# Substitutions in a minibinder against a Bdellovibrio phosphoribohydrolase

The binder covers a mostly helical surface of cytokinin riboside 5'-monophosphate phosphoribohydrolase from Bdellovibrio sp. NC01, where phenylalanines and leucines lie beside a few glutamates. Two helices of the 66-residue binder face this surface. All structures here are computed, as is every verdict on whether binding strengthens, weakens or holds steady.

Target sequence: MKRICVYCASSTGTNPNFAKVAKELGHLLAQKNIELVYGGANVGIMGILADAVMEKGGKVIGVMPQKLVDIEKAHKNLPDLRIVNDMHERKATMAALADAFIALPGGFGTLEELFEVLTWAQIGYHQKPIAIIDVDGFYSHLQQFVDHATAVGLVKPETAKGFELSFSASEGLAKLLKET

Starting binder: SAARRRRERLAKMLDMLELFSAFMDMMAERLERDPDASEEDKRGAREMAEMYRSKVREYRAKLRAQ

This is the structural model for those sequences.
Amino acid sequence: MKRICVYCASSTGTNPNFAKVAKELGHLLAQKNIELVYGGANVGIMGILADAVMEKGGKVIGVMPQKLVDIEKAHKNLPDLRIVNDMHERKATMAALADAFIALPGGFGTLEELFEVLTWAQIGYHQKPIAIIDVDGFYSHLQQFVDHATAVGLVKPETAKGFELSFSASEGLAKLLKET
Amino acid sequence: SAARRRRERLAKMLDMLELFSAFMDMMAERLERDPDASEEDKRGAREMAEMYRSKVREYRAKLRAQ
Repeated sequence: MKRICVYCASSTGTNPNFAKVAKELGHLLAQKNIELVYGGANVGIMGILADAVMEKGGKVIGVMPQKLVDIEKAHKNLPDLRIVNDMHERKATMAALADAFIALPGGFGTLEELFEVLTWAQIGYHQKPIAIIDVDGFYSHLQQFVDHATAVGLVKPETAKGFELSFSASEGLAKLLKET
Repeated sequence: SAARRRRERLAKMLDMLELFSAFMDMMAERLERDPDASEEDKRGAREMAEMYRSKVREYRAKLRAQ
């Protein structure tokens, strides 16, 4: 396992445990000599995560579309910030660099990224493992929705298995390392 | 055959898009009823939900054309 792509929020949210888990994950990645691939912002959970990796001597690759550099406040302290043409290239570049994926709590952009990478796995575009790290029930509504859709026969059990939650940074990382 | 594999990939993609679109609709509806949600958040959720409904329609059309 060389690199992990992490999807997370450009804000910090109201629960201080969102930032705490992101910091724990960043420290664990650095400790295990795993490079972070992320969206390249210096704000919110994204900034906290990247800074946590770097403060422990780990490596970070940020990927940012030119049009979003000012809007998402590109992390100018990154040694490796890659500017791409659009969101499609951003997501493709992040996925190509990574051996595995993590979703932390985040907004609709994070959810869209999570669903896309899960879809790619379902259709066979990749075999890379995916972890969803829940923090204090943030993902409980998604899990309830998937469970209900499965129970009424609209989602296959094998598809629902891709939405399995981890409940700490260490548990999520352990899932990815075990599946490789 | 290659045509059969393409159809199967489109069907799986549509299944995932329909799941996500339904989830976005549910979240947008919840946000509309939340008195503490800003009008900007409500608008953003509606726009995202409509975007995924459009993607679902697009992929349904692609599947029918196969």

Each step makes substitutions in the running best, initially the starting binder, and is compared with it.

## Step 1

What does M16→A/F23→Y do? In the binder's first helix, M16 rests on target L118, T119, Q122 and F163, and F23 on target L142 and F145.

Result: The pair is predicted to be deleterious, and the variant cannot be placed reliably. Alanine may leave a gap while tyrosine brings a hydroxyl into oily surroundings.

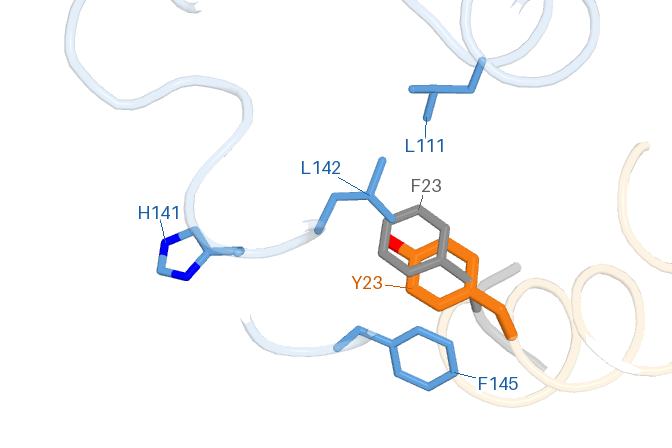
F23→Y beside target L111, H141, L142 and F145, with the old side chain gray, the new one orange and target residues blue, as in all close-ups. Here and below, any dashes link polar atoms that lie close in one sampled model; only those that persist from model to model count as bonds in the text.

## Step 2

How does M13→L/F20→Q fare? Both sit in the first helix, M13 against target T119 and I123, and F20 against target L111, E112 and F115.

Result: This is a predicted loss, with no dependable binding position. Glutamine probably covers the hydrophobic patch poorly, though leucine could share the blame.

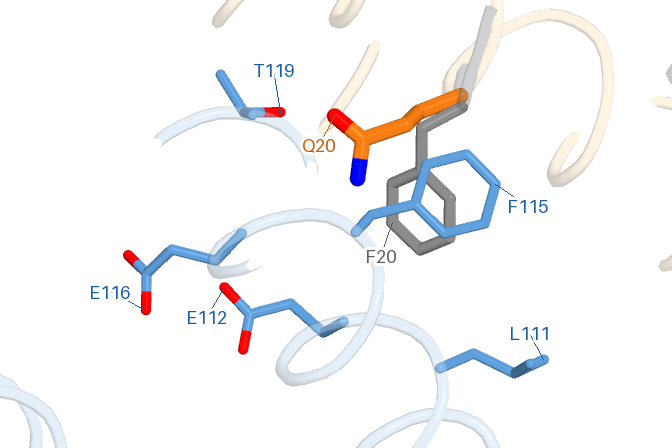
F20→Q, laid onto the earlier design's pose, near target L111, E112, F115, E116 and T119.

## Step 3

Does D34→N matter? This binder loop residue has no lasting contact with the target.

Result: Removing its charge is predicted to diminish binding, and the modelled placement is uncertain. The contacts offer no explanation.

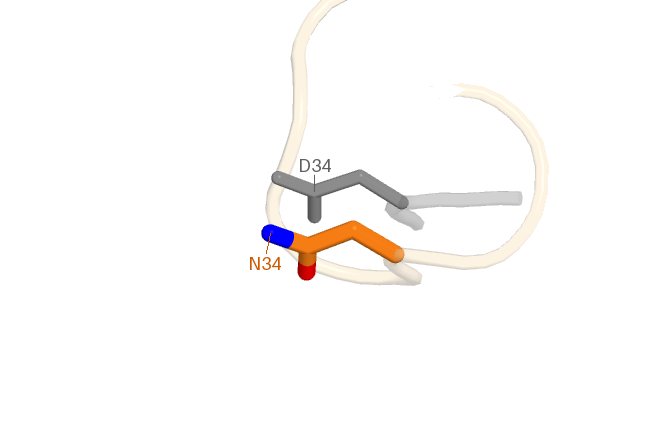
D34→N, with no target residue near enough to draw.

## Step 4

What follows from F23→M/A45→Y? Binder F23 meets target L142 and F145, while A45, in the second helix, lies against target F108.

Result: A loss is predicted, and no trustworthy complex emerges. Methionine lacks the flat ring of phenylalanine, and tyrosine may be too large for the space alanine occupies.

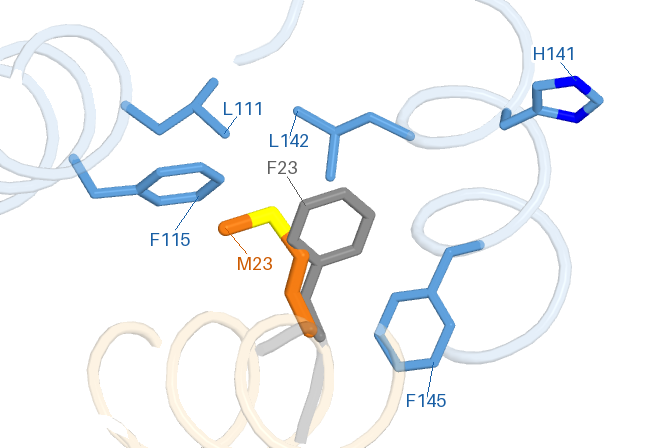
F23→M among target L111, F115, H141, L142 and F145.

## Step 5

What about A22→Q/F23→A? These first-helix neighbors both touch target F145, and F23 also reaches target L142.

Result: The combination is predicted to be deleterious, leaving the binder's position unresolved. Losing the ring plausibly strips away hydrophobic packing, but glutamine's part is unknown. The starting binder remains the running best.

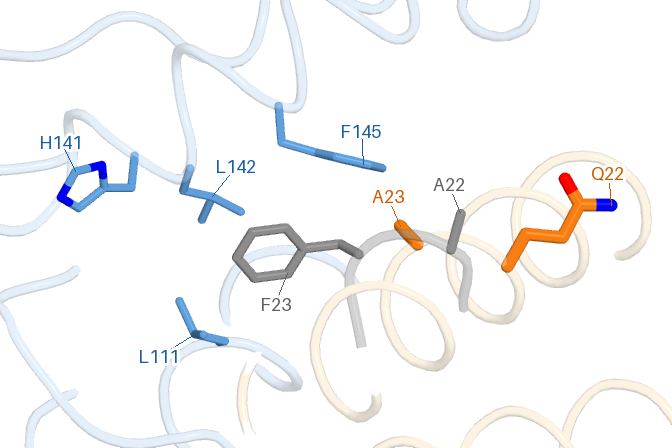
F23→A and A22→Q near target L111, H141, L142 and F145.

## Step 6

What happens with M26→Y/Y52→Q? First-helix M26 leans on target F145, and second-helix Y52 lies against target E112 and hydrogen-bonds to it.

Result: The predicted gain is large, and both substitutions enter the running best. Y26 keeps the F145 contact. Q52 only grazes E112, which now forms a salt bridge with binder K55. A smaller residue at 52 may let the lysine approach, although neither substitution is tested alone.

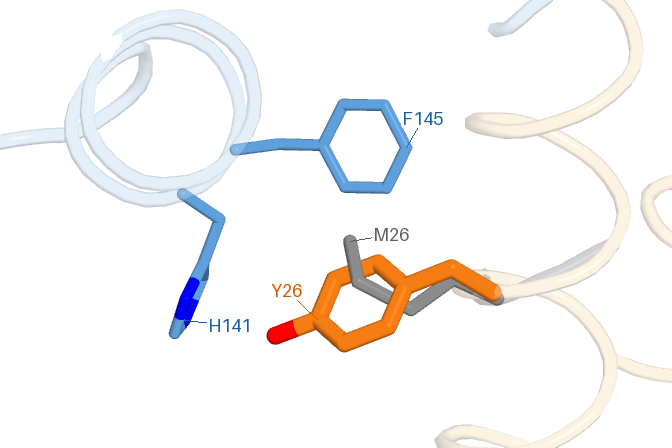
M26→Y beside target H141 and F145.

## Step 7

How does K12→R/F23→L compare? In the first helix, K12 just brushes target Q122 and I123, while F23 now contacts target H141, L142 and F145.

Result: Binding is predicted to diminish sharply, and the variant has no reliable placement. Arginine preserves the charge, so suspicion falls on the missing ring. Tyrosine, methionine, alanine and leucine at 23 all accompany predicted losses, though always with a second substitution.

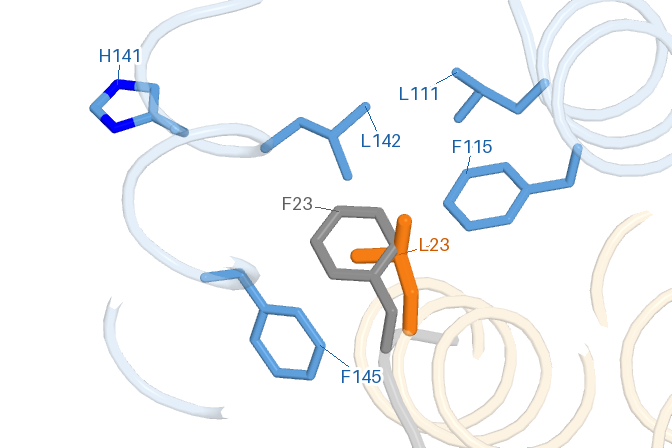
F23→L among target L111, F115, H141, L142 and F145.

## Step 8

What does Y26→E/G44→D bring? Binder Y26 rests on target F145, and G44, in the second helix, scarcely reaches target F108.

Result: The pair is predicted to be beneficial and is carried forward. E26 still lies against F145, suggesting that this contact needs no aromatic ring, and D44 now meets F108. The added contact could help, as could replacing a flexible glycine within a helix, but the credit cannot be divided.

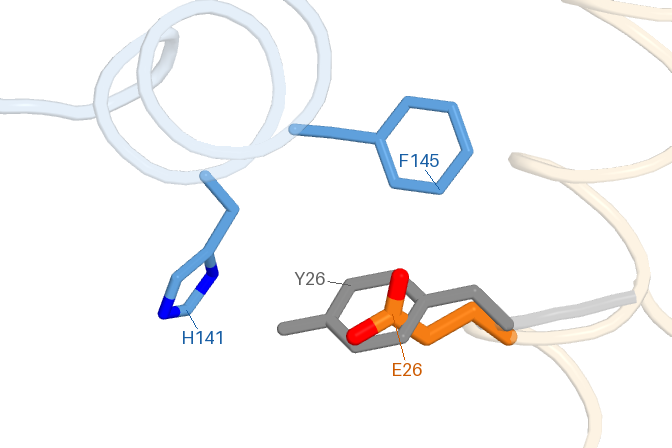
Y26→E beside target H141 and F145.

## Step 9

What is the effect of R30→A/Q52→W? First-helix R30 makes only glancing contact with target H141, as does second-helix Q52 with target E112.

Result: A large loss is predicted. A30 has no stable contact, while W52 presses on target E112 and F115. Binder F20 trades target L111 and E112 for F163, and binder F23 takes the place of L19 on target F115. The bulky tryptophan seems to disturb the central packing, though losing arginine may also cost something.

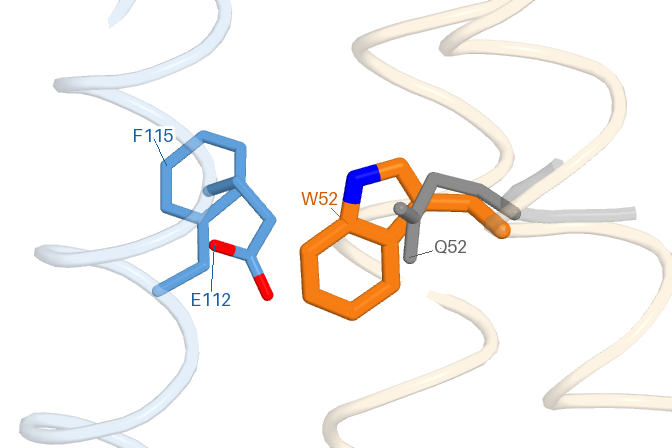
Q52→W next to target E112 and F115.

## Step 10

How does the design respond to F20→H/D44→E? Binder F20 covers target L111, E112 and F115, and binder D44 touches target F108.

Result: This is predicted to be strongly deleterious. E44 stays on F108, and H20 retains E112 and F115 but gives up L111, which binder F23 picks up. Binder L31 loses target F108, and binder M48 loses target E112. The smaller, more polar histidine may fill this site poorly, although the longer acid could contribute.

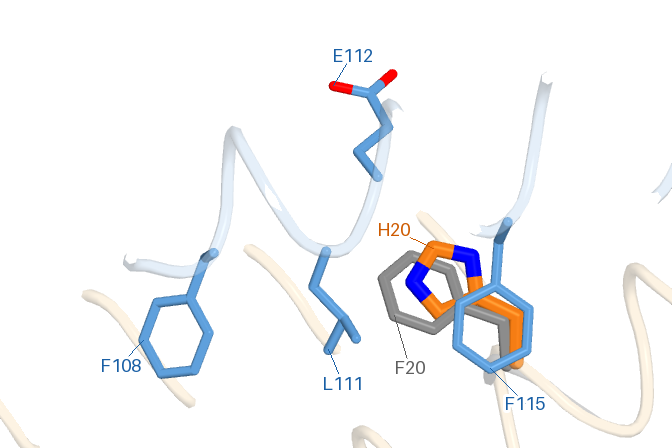
F20→H among target F108, L111, E112 and F115.

## Step 11

What does M51→K change? This second-helix methionine hardly touches target E112.

Result: Lysine is predicted to boost binding and joins the running best. K51 forms a salt bridge with E112, and binder Q52 gains a hydrogen bond to the same glutamate. Here the gain belongs to one substitution, probably because a positive charge complements the acid as methionine cannot.

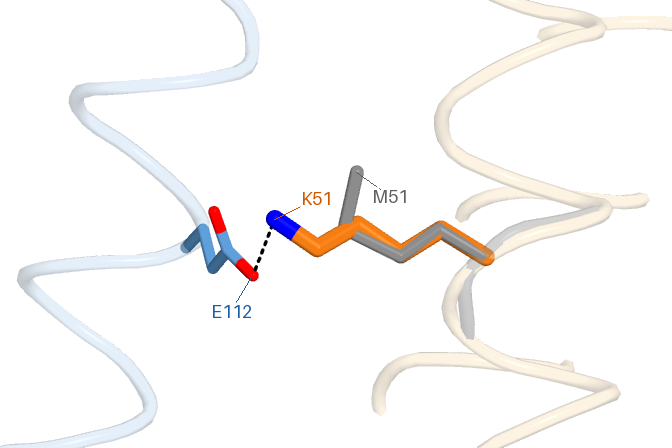
M51→K beside target E112.

## Step 12

Where does F20→V/Q52→R lead? Binder F20 sits on target L111, E112 and F115, and binder Q52 hydrogen-bonds to E112.

Result: The predicted loss is large, with no convincing bound arrangement. Valine is hydrophobic but probably too short to replace the ring. Arginine might pair with E112, yet it could also crowd position 52, as tyrosine and tryptophan may.

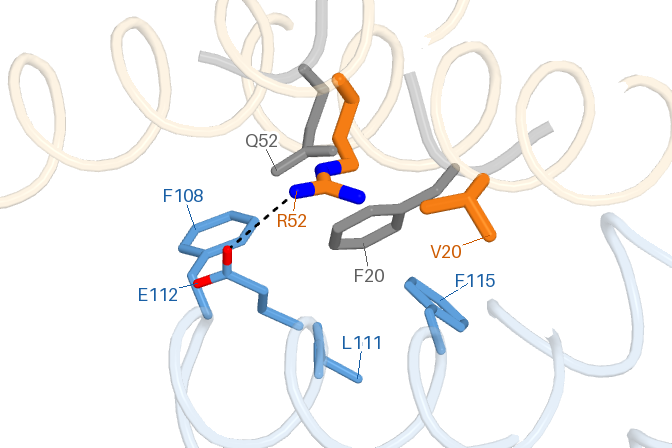
F20→V and Q52→R near target F108, L111, E112 and F115.

## Step 13

What comes of M16→H/M48→H? First-helix M16 contacts target L118, T119 and F163, and second-helix M48 spans target F108 and E112.

Result: The histidines are predicted to diminish binding greatly. H16 keeps T119 but exchanges hydrophobic L118 and F163 for polar target Q122 and T159, while H48 holds only F108. Binder F23 also loses target H141, and binder D44 loses F108. Flexible, nonpolar methionine likely fits these sites better than a rigid, polar ring.

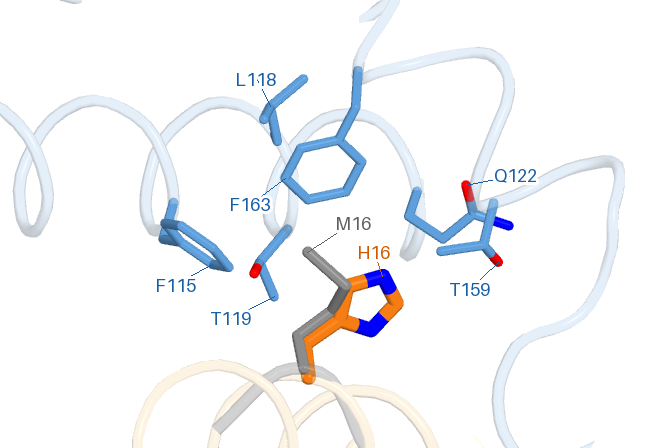
M16→H among target F115, L118, T119, Q122, T159 and F163.

## Step 14

What does M24→A do on its own? This first-helix methionine lies against target F108.

Result: It brings a large predicted loss. A24 no longer holds any target residue, and binder D44 slips off F108 too. Binder M27 picks up F108 but apparently cannot compensate, suggesting that the reach of M24 matters.

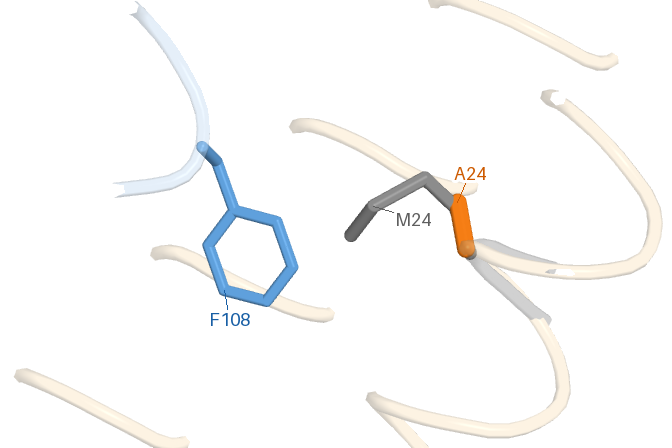
M24→A near target F108.

## Step 15

How does L31→V/M48→Y turn out? First-helix L31 and second-helix M48 both touch target F108, and M48 also meets target E112.

Result: The pair is predicted to be deleterious. V31 falls away from the target, and Y48 keeps F108 but swaps E112 for target G109. Binder Q52 loses its hydrogen bond to E112 and binder K12 leaves target I123, while binder M16 gains target Q122. Valine may be too short, and a ring at 48 again seems unable to bridge F108 and E112.

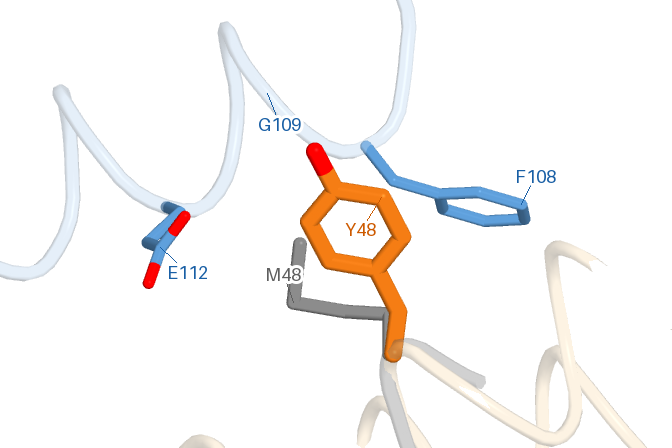
M48→Y near target F108, G109 and E112.

## The overall best

The design from step 11 is the best overall, with a large predicted gain over the start and a confidently modelled interface. Its net substitutions are M26→E/G44→D/M51→K/Y52→Q.

Final binder: SAARRRRERLAKMLDMLELFSAFMDEMAERLERDPDASEEDKRDAREMAEKQRSKVREYRAKLRAQ

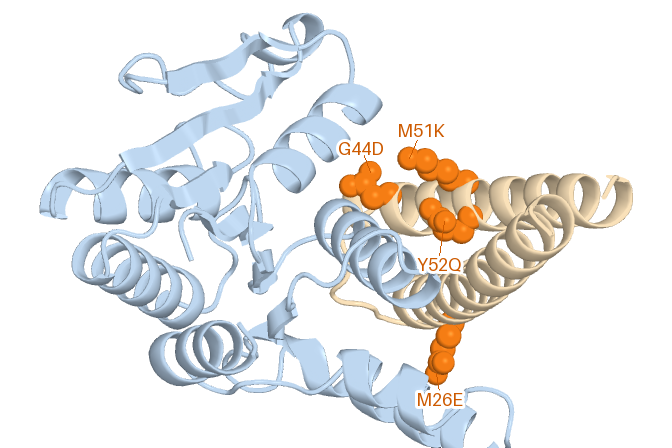
The final complex, with the target pale blue, the binder pale orange and side chains that differ from the start as orange spheres.

## What does this target want from a binder?

The predictions favor a hydrophobic first helix, with M16 on target L118 and F163, L19 and F20 on target F115, and F23 on target L142 and F145. Phenylalanine appears preferred at binder positions 20 and 23, and methionine at 16, though all the evidence comes from paired substitutions.

Around target F108, they favor long, nonpolar side chains: binder M24 most clearly, along with L31 and M48. Acids are accommodated at the edges, at binder positions 26 and 44.

For the target's glutamates, they favor positive and polar partners on the second helix. Binder K51 pairs with E112, Q52 hydrogen-bonds to it, and K55 bridges to both E112 and E116.

The predictions argue against shortening the central hydrophobic residues or making them polar, against rings at binder position 48 and against bulk at 52. They also favor keeping the loop's D34, even though it makes no steady contact with the target.